Design review of a minibinder against a DUF4160 protein

The target is a DUF4160 domain-containing protein from Neisseriales. Its binding site is a histidine-rich stretch of beta strands with adjoining loops that carry charged residues.

Target sequence: MLELIDARPDGRREIMVHAEHNKVPVHFHIAADAVDDFLGIESTGVENAVAGLKRHWERFVPRVEGFVARHGGHDFLLTSEMLNP

The starting design, a 72-residue minibinder, meets this site mainly through its own four strands.

Starting sequence: MIELYAYYYLPDGERRTERYPESEFERAKRRVRRLEREEGIEVYAFAYYRTEDGELILFDSFEEAEEFSRRQ

Predicted structure:
């Protein structure tokens, strides 16, 4: 189970995510446009993407958890091509 | 237990995470200072703490984690 701890902008139009994957802390990045594309909204800035990610976290989990597991808890960038194939 | 992280980008854009146990708190602080002052690299220093109840707390700076540690 992938539980969100926090998400924040990191200054590269990316969102740094702190989470727990099966009680193990992990951190990784999601491109802001990946969040916008997933939610089907127009890009209005990283801050709005962060808010959308937090508000709709449960919808992201099914796709995001698999990538977290494949990266073994190491940081990676989740792009729109990865999240929205 | 508190685990400390220094997260930063190398000049070529490659991401780096360096992890330190609580027993190496001063070493972690010196490493961050060197990266910032000598290499000009912006560092995100953060830490995780798991409470007795099993909750995970995020500290957004080594200063916050250090203050917490001293009050234990």
């Amino acid at each position: 189970m992938l539980e969100l701890i926090d998400a924040r902008p990191d200054g590269r139009r990316e969102i740094m995510v702190h989470a727990e994957h099966n009680k193990v802390p992990v951190h990784f990045h999601i491109a802001a446009d990946a969040v916008d594309d997933f939610l089907g909204i127009e890009s209005t800035g990283v801050e709005n993407a962060v808010a959308g990610l937090k508000r709709h976290w449960e919808r992201f989990v099914p796709r995001v958890e698999g990538f977290v597991a494949r990266h073994g808890g190491h940081d990676f960038l989740l792009t729109s091509e990865m999240l929205n194939p | 237990m508190i685990e400390l992280y220094a997260y930063y980008y190398l000049p070529d854009g490659e991401r780096r995470t360096e992890r330190y146990p609580e027993s190496e708190f001063e070493r972690a602080k010196r490493r961050v200072r060197r990266l910032e002052r000598e290499e000009g690299i912006e560092v995100y220093a953060f830490a995780y703490y798991r409470t007795e109840d099993g909750e995970l707390i995020l500290f957004d700076s080594f200063e916050e984690a250090e203050e917490f540690s001293r009050r234990q």

All structures and outcomes here are computed predictions, and none comes from an experiment. Each mutant is made from and compared with the template, the best design up to that point.

1. Tyr9→Phe alters a residue in binder strand 1 that hydrogen-bonds to target Asp10 and rests against Arg12. Relative to the template, it is predicted to be detrimental to binding. No reliable pose emerges, but since only the hydroxyl is removed, a polar tip probably matters here.

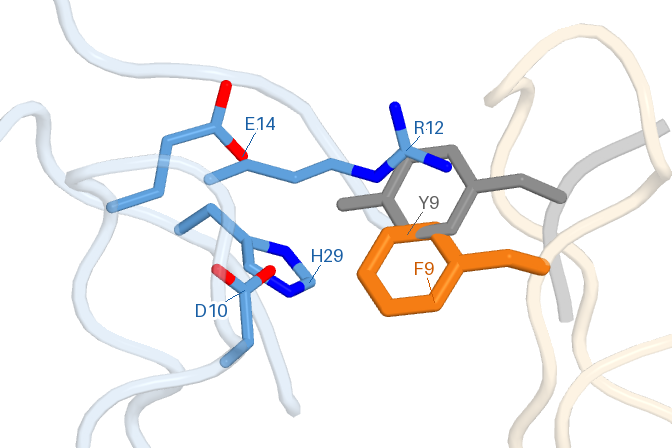
Tyr9→Phe is overlaid on the template's pose, with the old side chain gray, the new one orange, and target Asp10, Arg12, Glu14 and His29 blue. Here and below, any dashes link polar atoms that lie close in one sampled model; the text follows the consensus of the predictions, so the two can differ.

2. Asp60→Thr changes a binder loop residue that forms a salt bridge with target Arg8 and sits near the like-charged Asp6. Here the mutation lowers predicted binding. Threonine only grazes Arg8, and binder Tyr44 loses its hydrogen bond to that arginine. The salt bridge seems to be surrendered with little in return.

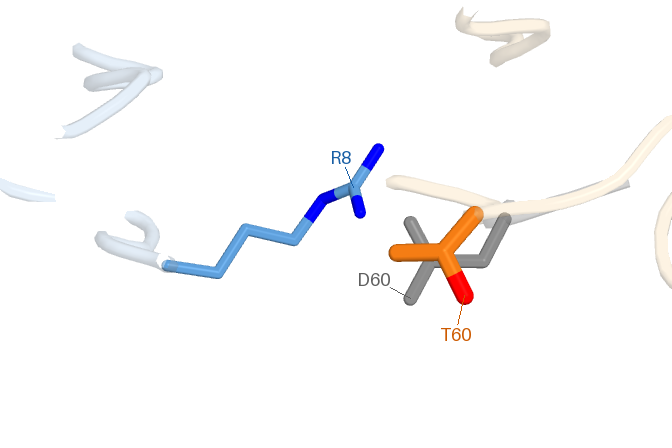
Asp60→Thr is shown beside target Arg8.

3. Tyr48→Thr, in binder strand 3, replaces a side chain that hydrogen-bonds to target His18 and lies against both it and Pro25. Introduce it and the result is a large decline in modelled binding. The complex is uncertain, but threonine is probably too short to span those residues.

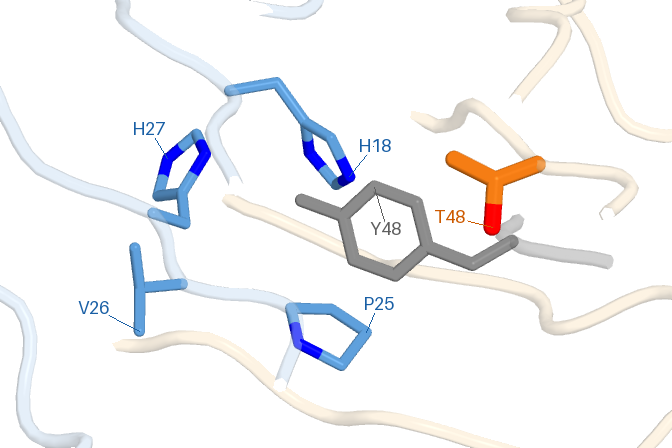
Tyr48→Thr is shown with target His18, Pro25, Val26 and His27.

4. Tyr48→Ile puts a branched hydrocarbon in place of the same ring on target His18 and Pro25. This mutant is one to drop, as it is predicted to bind far worse. It cannot be placed with confidence; hydrophobicity alone appears insufficient here.

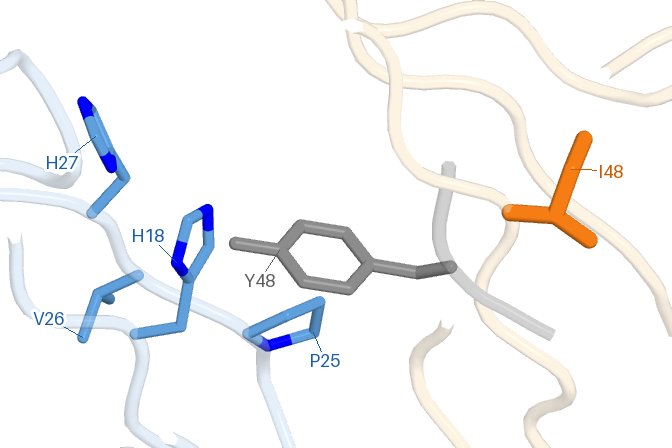
Tyr48→Ile appears with target His18, Pro25, Val26 and His27.

5. Tyr9→Gln swaps the binder ring that meets target Asp10 and Arg12 for an amide. In this binder, it has essentially no effect on predicted binding, and the template stays. Glutamine lies along Arg12 and hydrogen-bonds to it, perhaps offsetting losses that include the bond from binder Tyr7 to target Asp75.

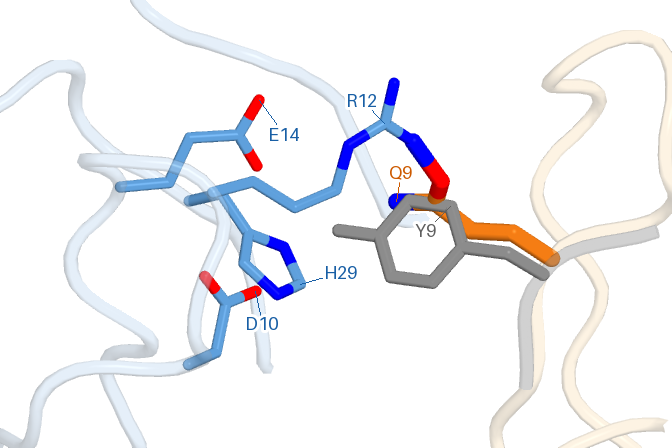
Tyr9→Gln is shown among target Asp10, Arg12, Glu14 and His29.

6. Tyr48→Trp enlarges the binder ring that contacts target His18 and Pro25. It is expected to weaken binding relative to the template. No dependable pose is available, though the indole may be too bulky or unable to reproduce the hydroxyl's bond.

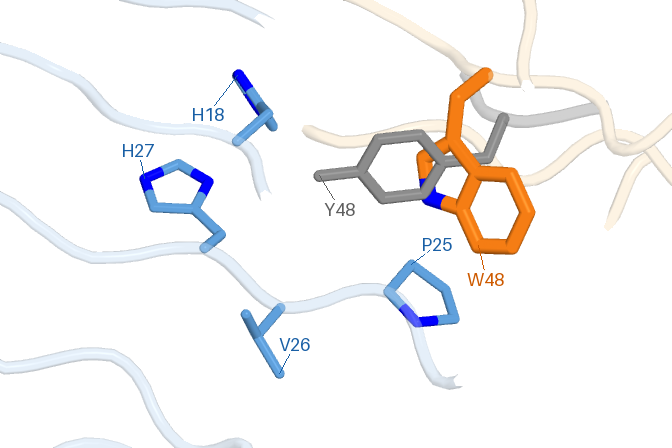
Tyr48→Trp is drawn with target His18, Pro25, Val26 and His27.

7. Leu56→Ser shrinks a residue in binder strand 4 that nestles against target Ile5, Glu20 and Pro25. Here predicted binding falls sharply. The bound arrangement is unresolved, but a small polar side chain would plausibly leave this patch uncovered.

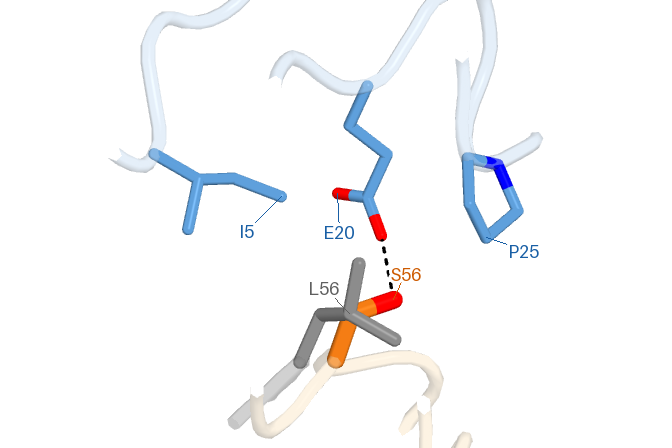
Leu56→Ser is shown with target Ile5, Glu20 and Pro25.

8. Tyr5→Gly removes a side chain in binder strand 1 that leans on target His27. Introduce it and modelled binding improves greatly, making this mutant the template. Glycine makes no lasting target contact, but binder Arg15 gains contact with target His29 and a hydrogen bond to the Phe76 backbone. Binder Thr17 switches its hydrogen bond from target His27 to Asp75, while binder Tyr7 and Tyr44 lose theirs to target Asp75 and Arg8, respectively. Removing the ring may let strand 2 settle more favorably.

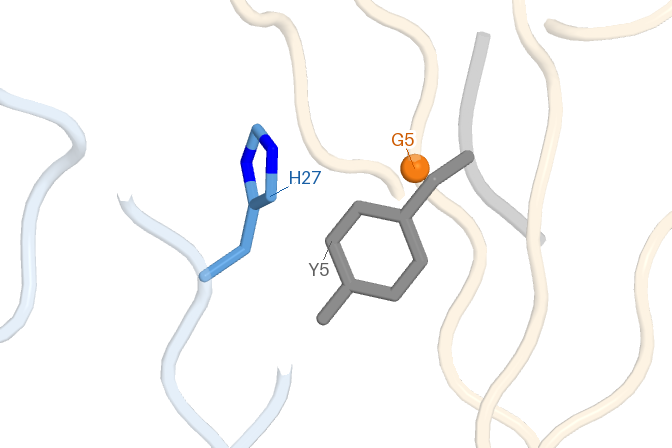
Tyr5→Gly is shown beside target His27.

9. Tyr48→Thr is made on the Gly5 template, where the tyrosine meets target His18 and Pro25 and also hydrogen-bonds to the Val26 backbone. The mutant is dropped, with far worse predicted binding. It has no trustworthy pose, and the need for tyrosine apparently survives the rearrangement.

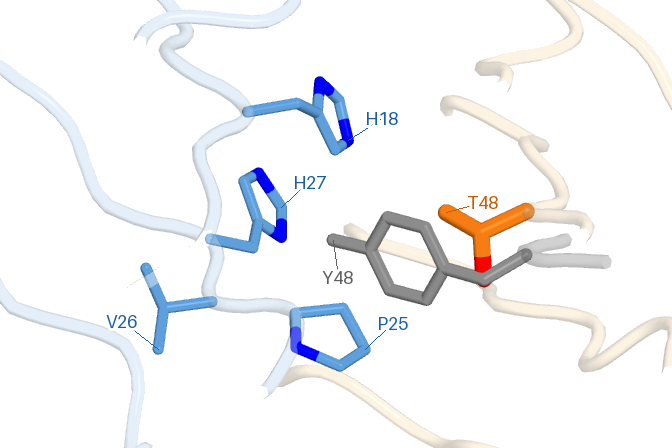
Tyr48→Thr appears alongside target His18, Pro25, Val26 and His27.

10. Arg15→Gln, in binder strand 2, replaces a residue that forms salt bridges with target Glu14 and Asp75 and engages His29 and the Phe76 backbone. In this binder, it severely impairs predicted binding. Its contacts cannot be assigned, but glutamine likely lacks the charge and reach to link those acids.

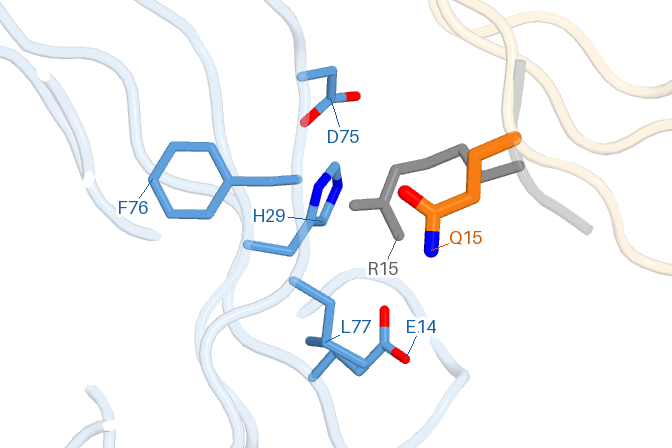
Arg15→Gln is shown with target Glu14, His29, Asp75, Phe76 and Leu77.

11. Leu56→Arg brings a positive charge to the binder position touching target Ile5, Glu20 and Pro25. Against the template, it is computed to be highly detrimental to binding. No clear pose results. Despite the nearby acid, a long charged side chain may fit this partly nonpolar patch poorly.

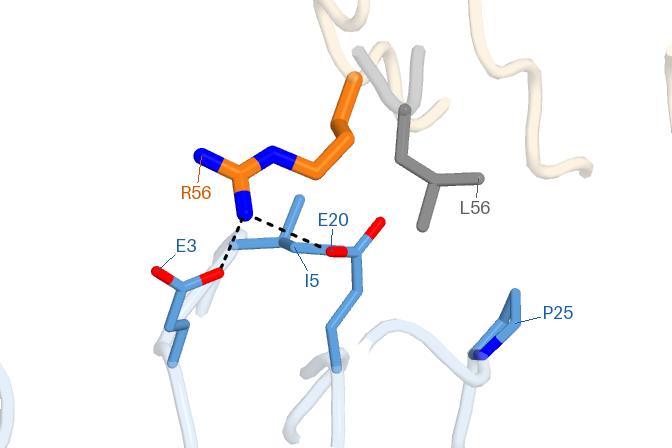
Leu56→Arg is drawn with target Glu3, Ile5, Glu20 and Pro25.

12. Tyr7→Arg replaces a ring in binder strand 1 that lies across target Met16, His27 and His29. Here the mutation greatly lowers expected binding. The placement is uncertain, but methionine and histidine surfaces probably suit an aromatic ring better than a flexible cation.

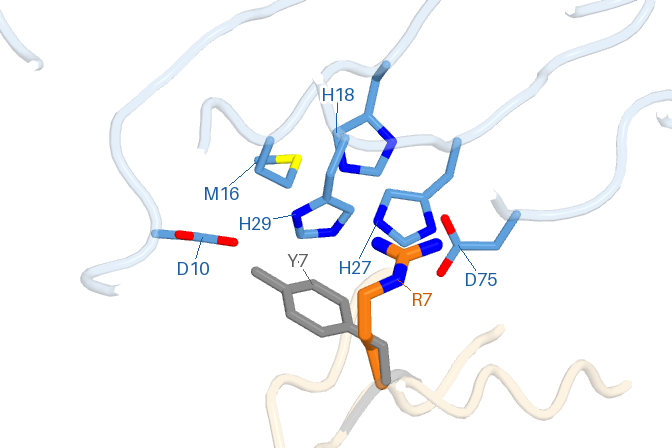
Tyr7→Arg is overlaid on the template's pose near target Met16, His27 and His29.

13. Thr17→His enlarges a residue in binder strand 2 that touches and hydrogen-bonds to target Asp75. Introduce it and predicted binding declines steeply. Histidine bonds to target His27 instead, and binder Arg15 loses its packing against target His29 and its bond to Phe76. Disturbing this region seems to outweigh gains at binder Tyr7 and Tyr44.

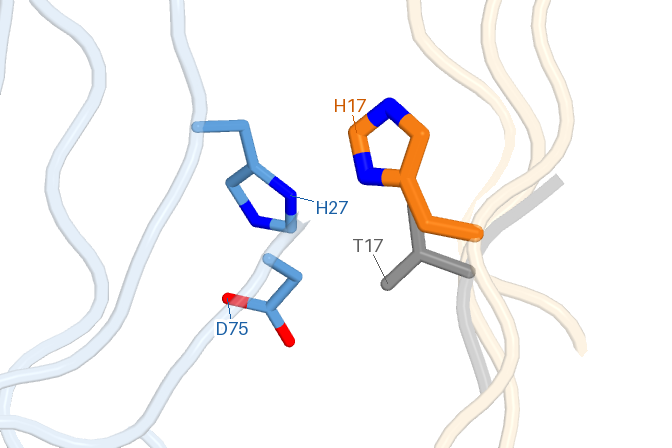
Thr17→His is shown with target His27 and Asp75.

14. Asp60→Tyr exchanges the binder loop's salt bridge to target Arg8 for an aromatic side chain. The mutant is a keeper: it is predicted to bind better and becomes the template, retaining Gly5. Tyrosine hydrogen-bonds to target Asp6 and covers Arg8, Met16 and His18, which likely more than repays the lost charge pair. Elsewhere, binder Tyr7 and Tyr9 gain hydrogen bonds to target Asp10 and Glu14, respectively, while bonds to the target backbone at Pro25 and Val26 disappear.

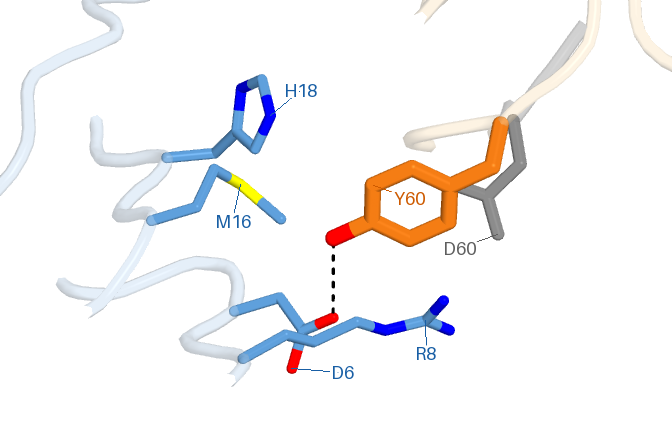
Asp60→Tyr is shown with target Asp6, Arg8, Met16 and His18.

15. Thr17→Val puts a methyl in place of the binder hydroxyl that bonds to target Asp75. In this binder, it strongly impairs modelled binding. Valine still touches Asp75 but without the hydrogen bond, and binder Tyr9 loses its bond to target Glu14. With shape nearly conserved, the missing hydroxyl is the likely cause.

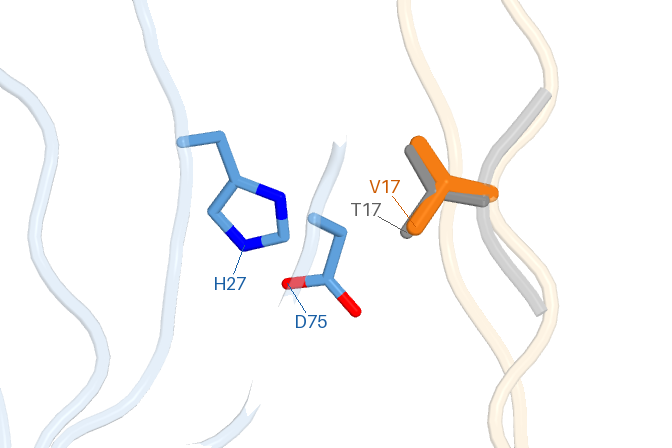
Thr17→Val appears with target His27 and Asp75.

16. Leu56→His places an imidazole where leucine meets target Ile5, Glu20 and Pro25. It is predicted to be about neutral for binding, so the template keeps leucine. Histidine stays against Glu20 and Pro25 and hydrogen-bonds to Glu20, but binder Arg50 loses its salt bridge to that acid and its bond to the target Lys23 backbone. These changes may cancel.

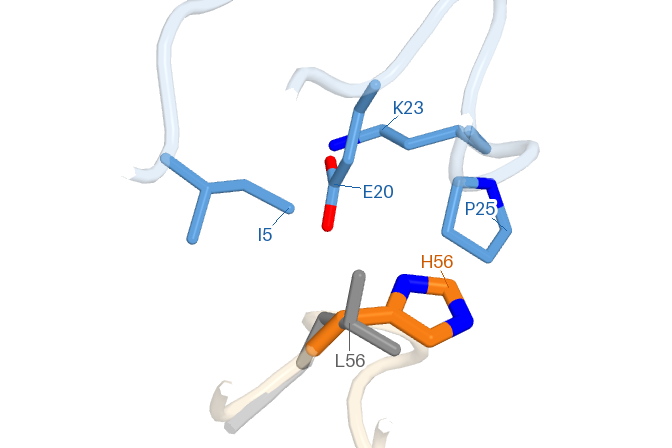
Leu56→His is shown with target Ile5, Glu20, Lys23 and Pro25.

17. Tyr7→Leu replaces a binder ring that now hydrogen-bonds to target Asp10 while covering Met16, His27 and His29. Here computed binding drops substantially. Leucine retains only Met16 and His29, binder Thr17 parts from target Asp75, and binder Arg15 loses its bond to target Phe76. Tyrosine may support these neighbors as well as making its own contacts.

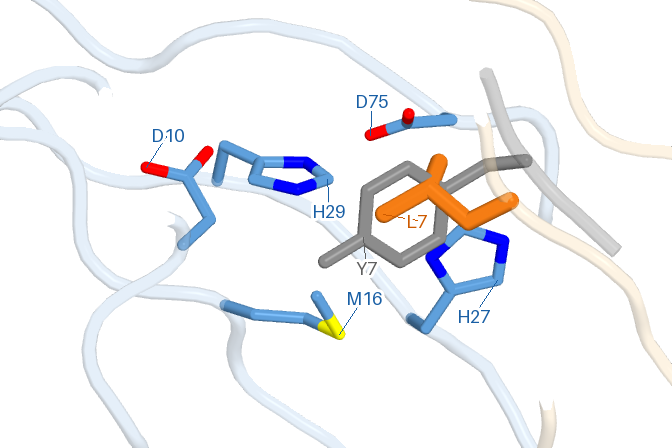
Tyr7→Leu is drawn with target Asp10, Met16, His27, His29 and Asp75.

18. Tyr9→Lys changes a binder residue that hydrogen-bonds to target Asp10 and Glu14 and rests against Asp10 and Arg12. Introduce it and a large loss of binding is predicted. Lysine forms a salt bridge with Glu14 but gives up the other partners, and binder Arg15 and Thr17 also lose contacts. A positive charge may be unwelcome near target Arg12.

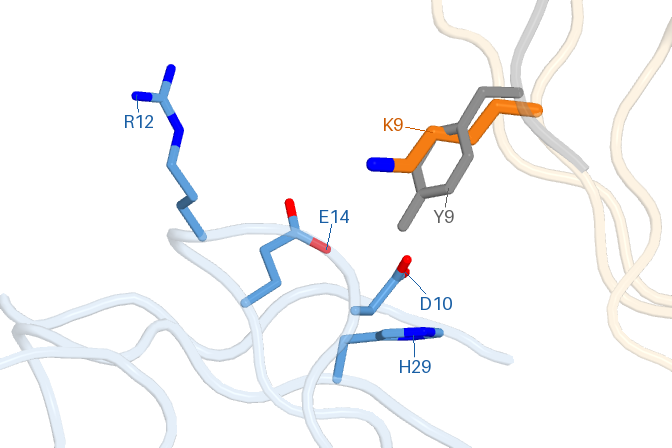
Tyr9→Lys is shown among target Asp10, Arg12, Glu14 and His29.

The best design overall is Tyr5→Gly/Asp60→Tyr, which has a confidently modelled interface and is predicted to bind far better than the start.

Final sequence: MIELGAYYYLPDGERRTERYPESEFERAKRRVRRLEREEGIEVYAFAYYRTEDGELILFYSFEEAEEFSRRQ

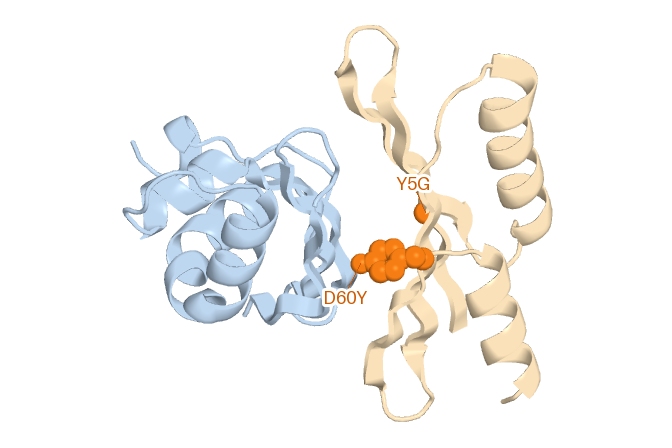
The final complex shows the target in pale blue and the binder in pale orange, with orange spheres marking Tyr5→Gly/Asp60→Tyr.

The predictions favor a binder that lays tyrosines over the target's strands: Tyr7 on target Met16, His27 and His29, Tyr48 on target His18 and Pro25, and Tyr60 on target Arg8, Met16 and His18. In binder strand 2, they favor the long, positive Arg15 between target Glu14 and Asp75, and the small, hydroxyl-bearing Thr17 beside Asp75. Binder position 9 suits an uncharged hydrogen-bonding residue, tyrosine or glutamine, and position 56 a medium-sized one, leucine or histidine. At binder position 5, glycine is much preferred to tyrosine. Binder Phe46, Arg50 and Leu58 also contact the target but remain untested.

The predictions argue against replacing the binder's Tyr7 or Tyr48, neutralizing Arg15, enlarging Thr17 or removing its hydroxyl, and using serine at 56 or threonine at 60. They also disfavor positive side chains at binder positions 7, 9 and 56, even with target acids nearby.